Client: The site on this acyl carrier protein mixes greasy helix side chains with charged ones, so a nanobody has to cover the first kind without stranding the second.

Target: MQSEMKQQVKNIITDCMAIQDLRVDDDMYLVDQLYLDSLDLIEIVLNLNEKFDIEIDGDEVAGFKTVSDIFQEVERLIAANCSVITEE

Starting nanobody: QVQLQESGGGLVQAGGSLRLSCAGSGRTSSIIVMAWFRQAPGKEREFVSSIGLSLGAAVYRDSVKGRFTIARDNAANAVYLQMNSLKPEDTAVYYCAARDYLDRRDYWGQGTQVTVSS

Predicted starting complex, target first:
Amino acid sequence: MQSEMKQQVKNIITDCMAIQDLRVDDDMYLVDQLYLDSLDLIEIVLNLNEKFDIEIDGDEVAGFKTVSDIFQEVERLIAANCSVITEE
Amino acid sequence: QVQLQESGGGLVQAGGSLRLSCAGSGRTSSIIVMAWFRQAPGKEREFVSSIGLSLGAAVYRDSVKGRFTIARDNAANAVYLQMNSLKPEDTAVYYCAARDYLDRRDYWGQGTQVTVSS
């Protein structure tokens, strides 16, 4: 099983970028290399929260420096939220 | 559709070990987390452990921390639960579960019985 979580996150980031030709790699800096401003990052977080049914806190946005920082927080919240899978 | 198949359950003496496996098949590309739940007779189903399939982030119920280890094998489309130092209180049917974020559905296996005798 190959998880597509990273690709789904990259798609959301790419949709918020001004420059669509940029390759989004794990180690890239969100501001300095992908040119995302604070409003872009808030939009990315809102889309991530809806896509994955999670709640990234607004305070956490300031701590995101790289694409990898976003991957780690998304997966952390998905794994933590899994404790509420109780419906069939 | 996603199908989950558990295996590895059985009868073991207290203090023993078992390794549960959960194999996923079908449309699994949108599955990004897998989990183990358990249900003892007359009790509600309860969370045991979960693992993220991309980075391997793991979460455990407090009562199993240090005794149980969840692991993934993405190439085999499988997740494992290594259960050590088993106690009679761990006796339950163990269920594998996954959430698909494309269709927003949860999938469950059939369950595998784990019985720990004192």
């Amino acid at each position: 099983m190959q998880s597509e979580m990273k690709q789904q996150v990259k798609n959301i980031i790419t949709d918020c970028m001004a420059i669509q030709d940029l390759r989004v790699d794990d180690d890239m800096y969100l501001v300095d290399q992908l040119y995302l401003d604070s409003l872009d990052l808030i939009e990315i977080v809102l889309n991530l929260n809806e896509k994955f049914d999670i709640e990234i806190d607004g305070d956490e946005v300031a701590g995101f420096k790289t694409v990898s920082d976003i991957f780690q927080e998304v997966e952390r919240l998905i794994a933590a939220n899994c404790s509420v899978i109780t419906e069939e | 559709q996603v199908q989950l198949q558990e295996s590895g359950g059985g009868l073991v003496q207290a203090g023993g070990s078992l390794r549960l496996s959960c194999a996923g098949s079908g449309r699994t590309s949108s599955i990004i987390v897998m989990a183990w739940f358990r249900q003892a007779p007359g009790k509600e189903r309860e969370f045991v452990s979960s693992i993220g399939l991309s980075l391997g982030a793991a979460v455990y119920r407090d009562s199993v921390k240090g005794r149980f280890t969840i692991a993934r094998d993405n190439a085999a489309n499988a997740v494992y639960l290594q259960m050590n130092s088993l106690k009679p209180e761990d006796t339950a049917v163990y269920y594998c579960a996954a959430r698909d974020y494309l269709d927003r559905r949860d999938y469950w296996g059939q369950g595998t019985q784990v019985t720990v005798s004192s």

Consultant: Nothing here is measured in a lab; the structures and the effect of every edit are computed. Numbering is sequential along each chain, with no antibody scheme. At the start, the binder's CDR1 lies by the target's N-terminus and I78, CDR2 runs along E75, and CDR3 reaches F52, D53 and I85.

Client: Explain whether L55V, A57Y and R99Y together gain or lose predicted affinity compared with the start.

Consultant: They gain predicted affinity, and this becomes the working design. In CDR2, V55 keeps leucine's contact with target F71 and E75 but lets go of Q72. Y57 retains the backbone hydrogen bond to E75 and adds a ring against E75 and R76. In CDR3, Y99 gives up arginine's salt bridge to target D53 and its contact with I85. The added ring may help, but no edit can be credited alone.

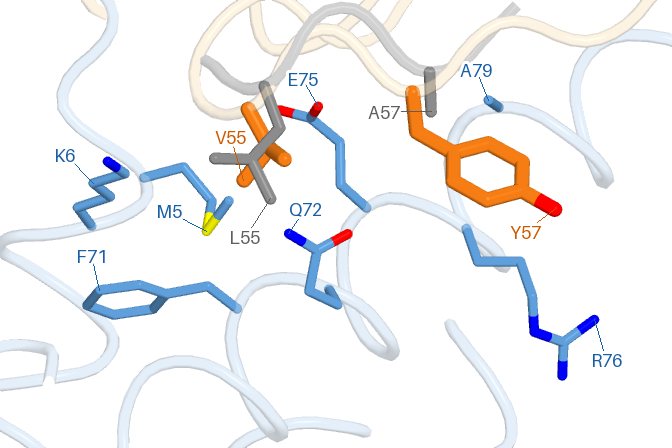
L55V and A57Y near target F71, E75 and R76, with old side chains gray, new ones orange and target residues blue. These views use one predicted model apiece and draw its polar contacts as dashes; the text counts only contacts that most of the models share.

Client: Would V55D be expected to bind better or worse than the working design?

Consultant: Far worse, and no reliable complex is predicted. Valine rests against target F71 and E75. Aspartate would probably be costly to bury there, with its charge beside another acid.

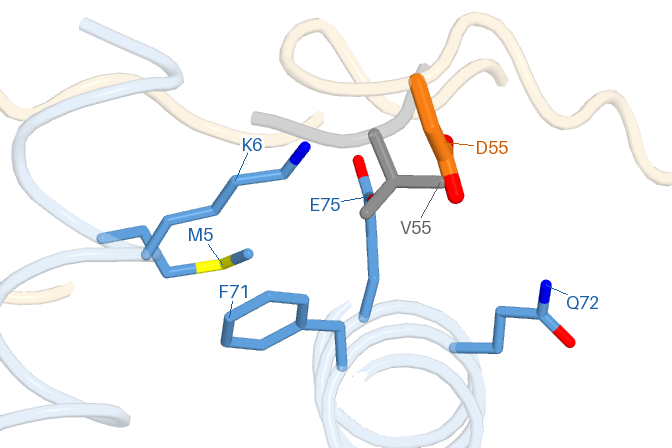
V55D near target F71, Q72 and E75.

Client: Could you check whether L53R, S54W and Y101Q give the target a stronger predicted partner?

Consultant: No, a much weaker one, with no dependable placement. In the working design, the backbones of binder L53 and S54 bond to target E75, S54 fits against M5 and K6, and Y101 meets E4, K51 and F52. Crowding CDR2 or removing the CDR3 ring could each be responsible.

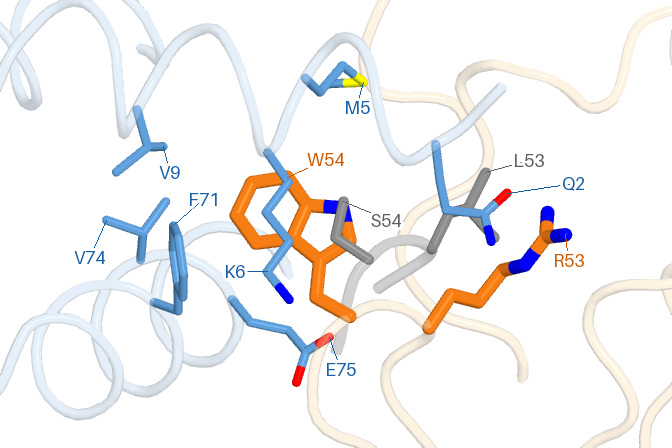
S54W and L53R near target M5, K6 and E75.

Client: Is the variant with S54A, Y101M and D106I predicted to be worse at binding?

Consultant: Yes, far worse. A54 keeps its backbone bond to target E75 but loses the S3 hydrogen bond and contact with M5 and K6. M101 still touches target F52 but no longer bonds to E4, while I106 settles against I85. CDR1 also loses bonds to target S3 and E4, so the added grease apparently fails to repay the lost polar contacts.

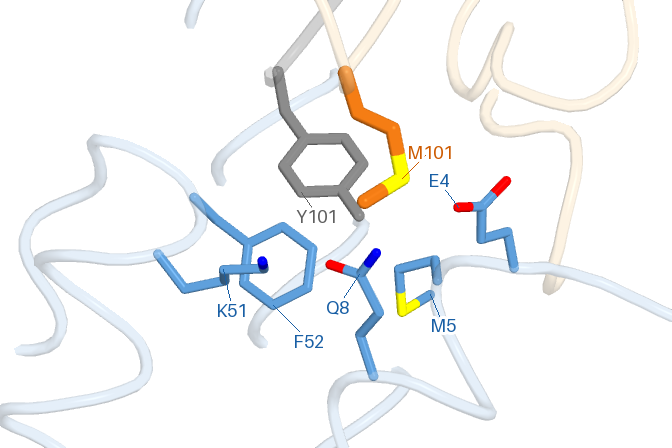
Y101M among target E4, M5, Q8 and F52.

Client: Does A35P gain or lose affinity in the predictions?

Consultant: It loses predicted affinity. Alanine, at the end of CDR1, touches target C82, whereas proline makes no lasting contact. Binder S50 also leaves C82, and L53 loses its bond to E75. Proline lacks a backbone NH and may distort the strand supporting these residues.

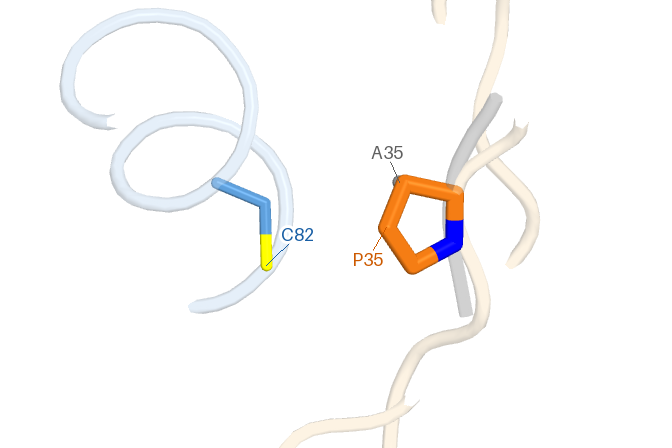
A35P beside target C82.

Client: Would S50R be expected to bind better or worse?

Consultant: Far worse. The binder's serine bonds to the backbone of target A79 and sits against C82. Arginine instead reaches the backbone of I85 and E87, and the binder shifts, losing its I32 contact with target F52. The long side chain probably cannot fit where serine does.

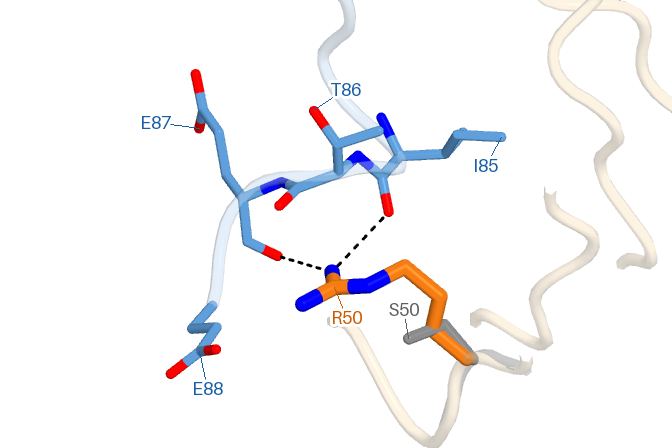
S50R near target I85, T86 and E87, with the old binder laid onto the new pose.

Client: Does V33A make a stronger predicted partner?

Consultant: Yes, a stronger one, so it joins the working design. Valine in CDR1 presses against target I78, A79 and C82, while alanine only grazes I78 and C82. The contacts alone don't explain the gain, though a smaller side chain may ease a tight fit.

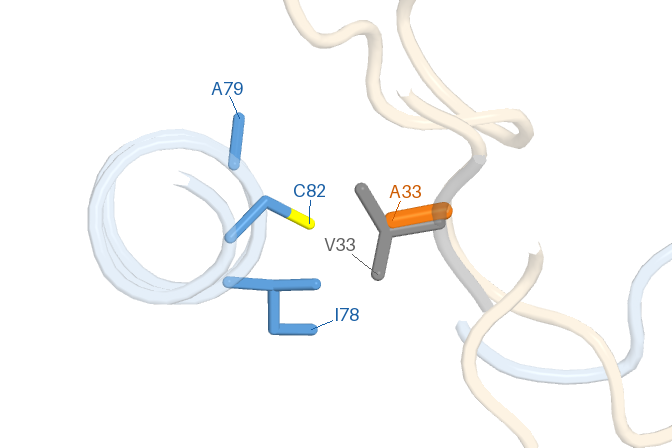
V33A facing target I78, A79 and C82.

Client: Is the combination of S29R, A35L and S50R predicted to be worse at binding?

Consultant: Yes, far worse, without a credible bound arrangement. Binder S29 has a backbone bond to target E4, and the small A35 and S50 lie by C82. S50R is already heavily penalized alone, so this says little about the other edits.

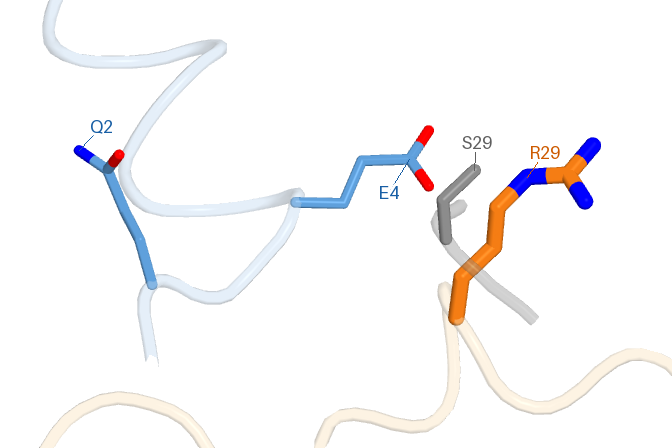
S29R near target Q2 and E4.

Client: Explain whether S54E, Y57E and D106M gain or lose predicted affinity.

Consultant: They lose a great deal of it. E54 keeps serine's contacts and bonds to the backbone of target S3, and M106 extends from I85 to C82. But E57 gives up the ring's contact with target E75 and R76, and binder Y101 loses E4. Extra negative charge near E75 is a plausible cause, though not an isolated one.

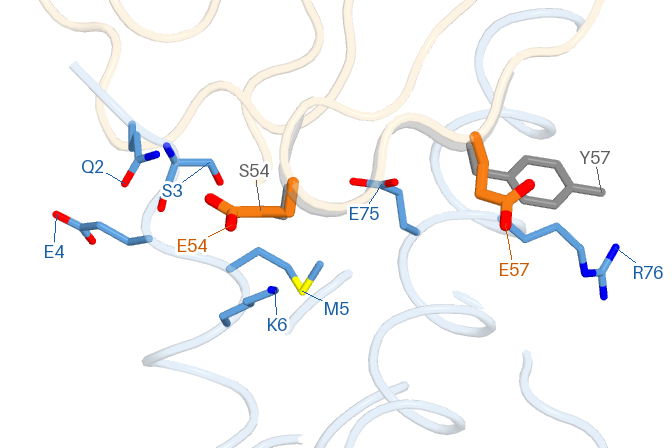
S54E and Y57E near target S3, K6, E75 and R76.

Client: Would G52S be expected to bind better or worse?

Consultant: Far worse; the complex can no longer be modelled with confidence. This CDR2 glycine only brushes target E75 and A79. It may leave no room for a side chain, or permit a backbone shape that the loop needs.

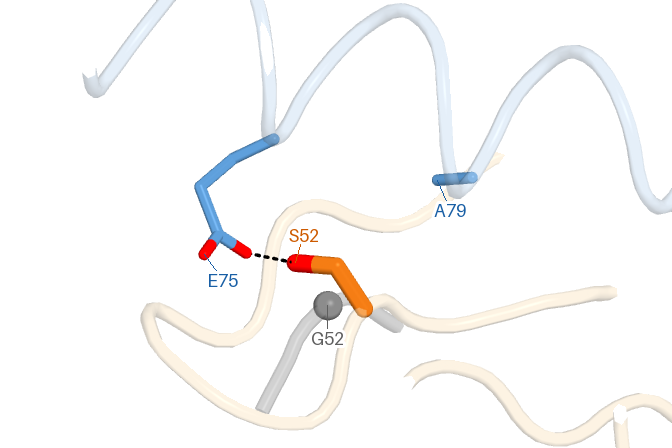
G52S near target E75 and A79.

Client: Could you check whether V55A gives a stronger predicted partner?

Consultant: No, a much weaker one, with no trustworthy placement. Alanine adds no charge, yet fares badly as aspartate does. Since leucine and valine both reach target F71, I infer that this position needs enough hydrophobic bulk to cover that ring.

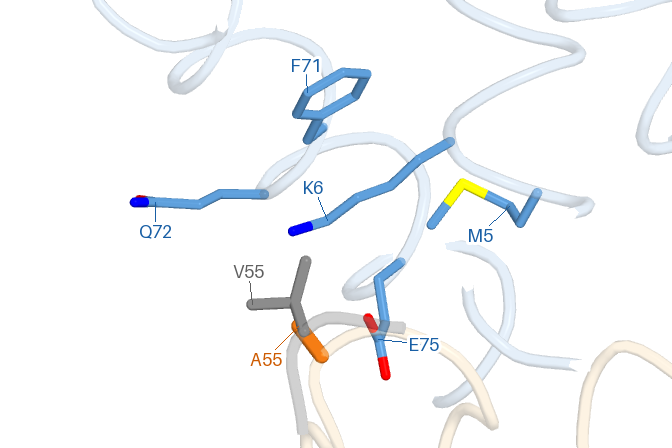
V55A near target F71 and E75.

Client: Is Y101F predicted to be worse at binding?

Consultant: Yes, worse. Phenylalanine keeps contact with target E4, K51 and F52 and touches Q8, but cannot hydrogen-bond to E4. Binder R104 also loses its salt bridge to target D53. The tyrosine hydroxyl seems to help position CDR3.

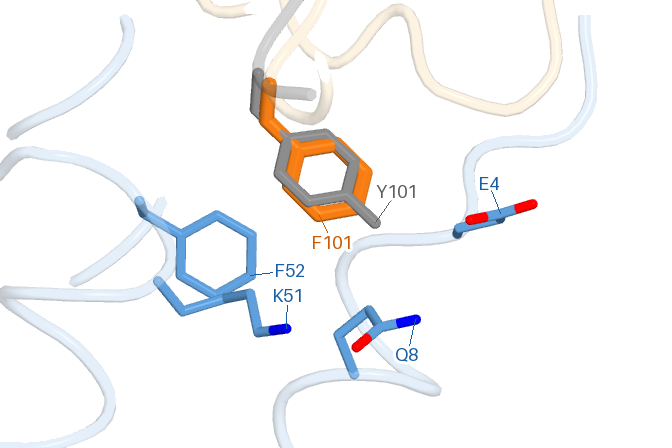
Y101F among target E4, Q8, K51 and F52.

Client: Does L53N gain or lose predicted affinity?

Consultant: It loses heavily, and no convincing complex emerges. The binder's leucine touches target M1 while its backbone bonds to E75. Asparagine could in principle keep that bond, so the hydrophobic side chain probably matters, either against M1 or in shaping CDR2.

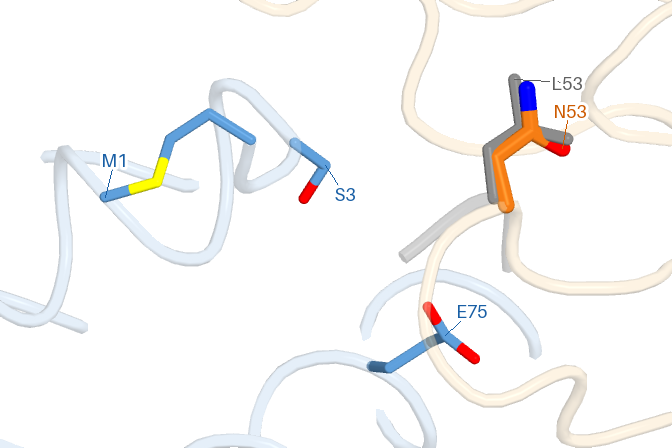
L53N near target M1, S3 and E75.

Client: Would D106Y be expected to bind better or worse?

Consultant: Better, and the working design takes it on. Aspartate in CDR3 touches only target I85, whereas tyrosine spans I85 and C82. An uncharged ring plausibly suits this nonpolar patch. Isoleucine and methionine here appear only in losing combinations, so their own effects remain unknown.

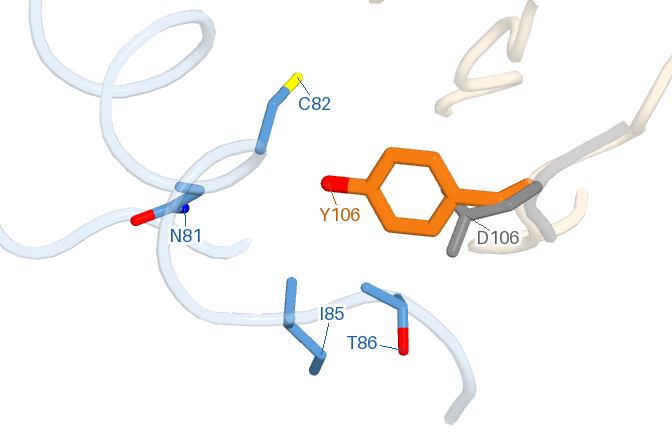
D106Y beside target C82 and I85.

Client: Does S50Y give the target a stronger predicted partner?

Consultant: No, a weaker one. Tyrosine lies against target I78, A79 and C82, trading serine's bond to the A79 backbone for one to the E75 backbone. Meanwhile, binder A35 loses C82 and V59 loses A79. As with arginine, bulk here seems to displace neighboring contacts.

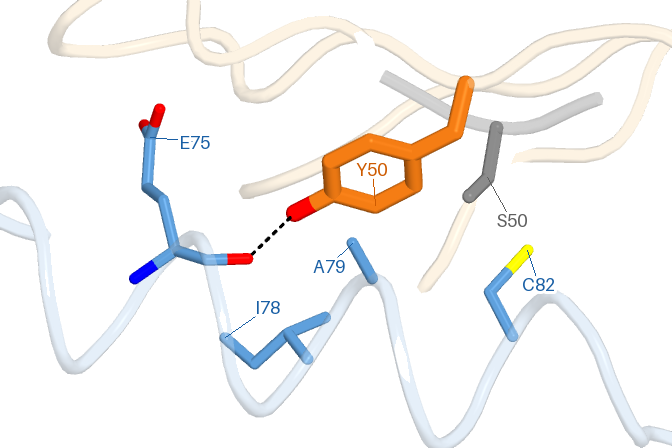
S50Y near target E75, I78, A79 and C82.

Client: Is Y57D predicted to be worse at binding?

Consultant: Yes, worse. Aspartate still touches target R76 but forms no salt bridge, and both the backbone bond and the side-chain contact with E75 disappear. An acid beside E75 seems a poor exchange for the ring, consistent with the earlier Y57E combination.

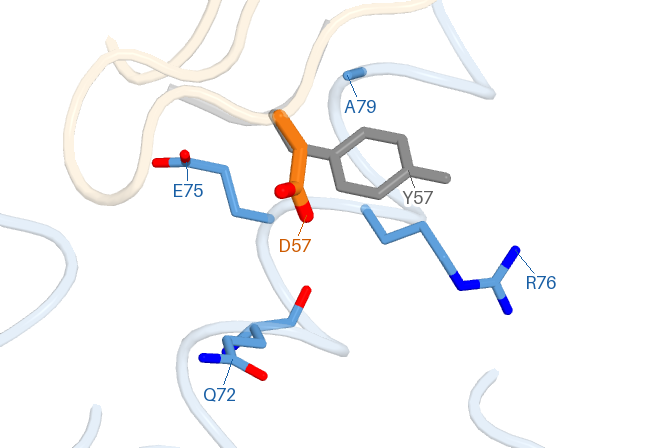
Y57D near target E75 and R76.

Client: Explain whether S54K, Y101R and L102G gain or lose predicted affinity.

Consultant: They lose a lot, leaving the binder's position uncertain. Lysine would bring a positive charge beside target K6, arginine removes the ring against target F52, and glycine could loosen CDR3, although L102 scarcely reaches target E4. These effects cannot be separated.

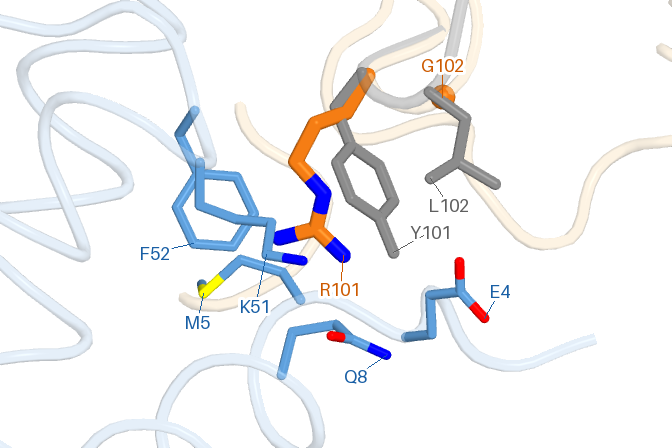
Y101R and L102G near target E4, K51 and F52, with the variant laid onto the earlier design's pose.

Client: Would I32A, Y57R and Y101F together be expected to bind better or worse?

Consultant: Far worse. A32 in CDR1 keeps target I78 but loses M5 and F52. R57 bonds to target Q72 and stays by R76 but leaves E75. F101 again lacks the E4 bond, and binder R104 loses its salt bridge. The drop exceeds that for Y101F alone, suggesting that one or both of the other edits add harm.

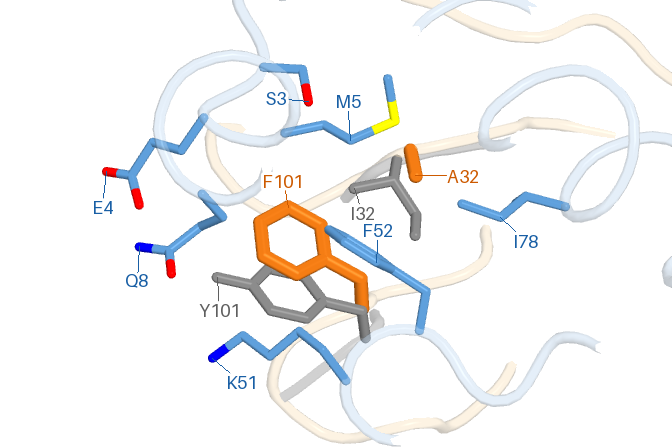
Y101F and I32A near target E4, M5, F52 and I78.

Client: Which design comes out best overall?

Consultant: The one carrying V33A, L55V, A57Y, R99Y and D106Y. It has a confidently modelled interface and is predicted to bind far better than the start.

Final nanobody: QVQLQESGGGLVQAGGSLRLSCAGSGRTSSIIAMAWFRQAPGKEREFVSSIGLSVGYAVYRDSVKGRFTIARDNAANAVYLQMNSLKPEDTAVYYCAAYDYLDRRYYWGQGTQVTVSS

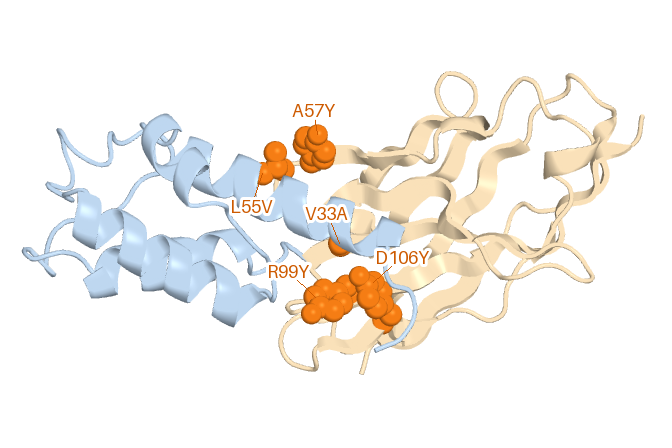
The final complex, with the target pale blue, the binder pale orange and side chains that differ from the start as orange spheres.

Client: So what does this target want from a binder?

Consultant: The predictions favor a CDR2 whose backbone, from L53 to Y57, bonds to target E75. That loop does best with glycine at 52, a hydrophobic residue at 53, valine at 55 against target F71, and tyrosine at 57 over E75 and R76. Keeping S54 is prudent, though its replacements all come with other edits.

Facing target I78, A79 and C82, they favor small binder residues: A33, A35 and S50. Larger ones suit the flanks, with binder I32 against target M5 and F52, Y101 touching F52 and bonding to E4, and Y106 covering C82 and I85.

They disfavor acids at binder 55 and 57, shrinking 55 to alanine, a polar residue at 53, bulk at 50, proline at 35, serine at 52, and removing the hydroxyl at 101.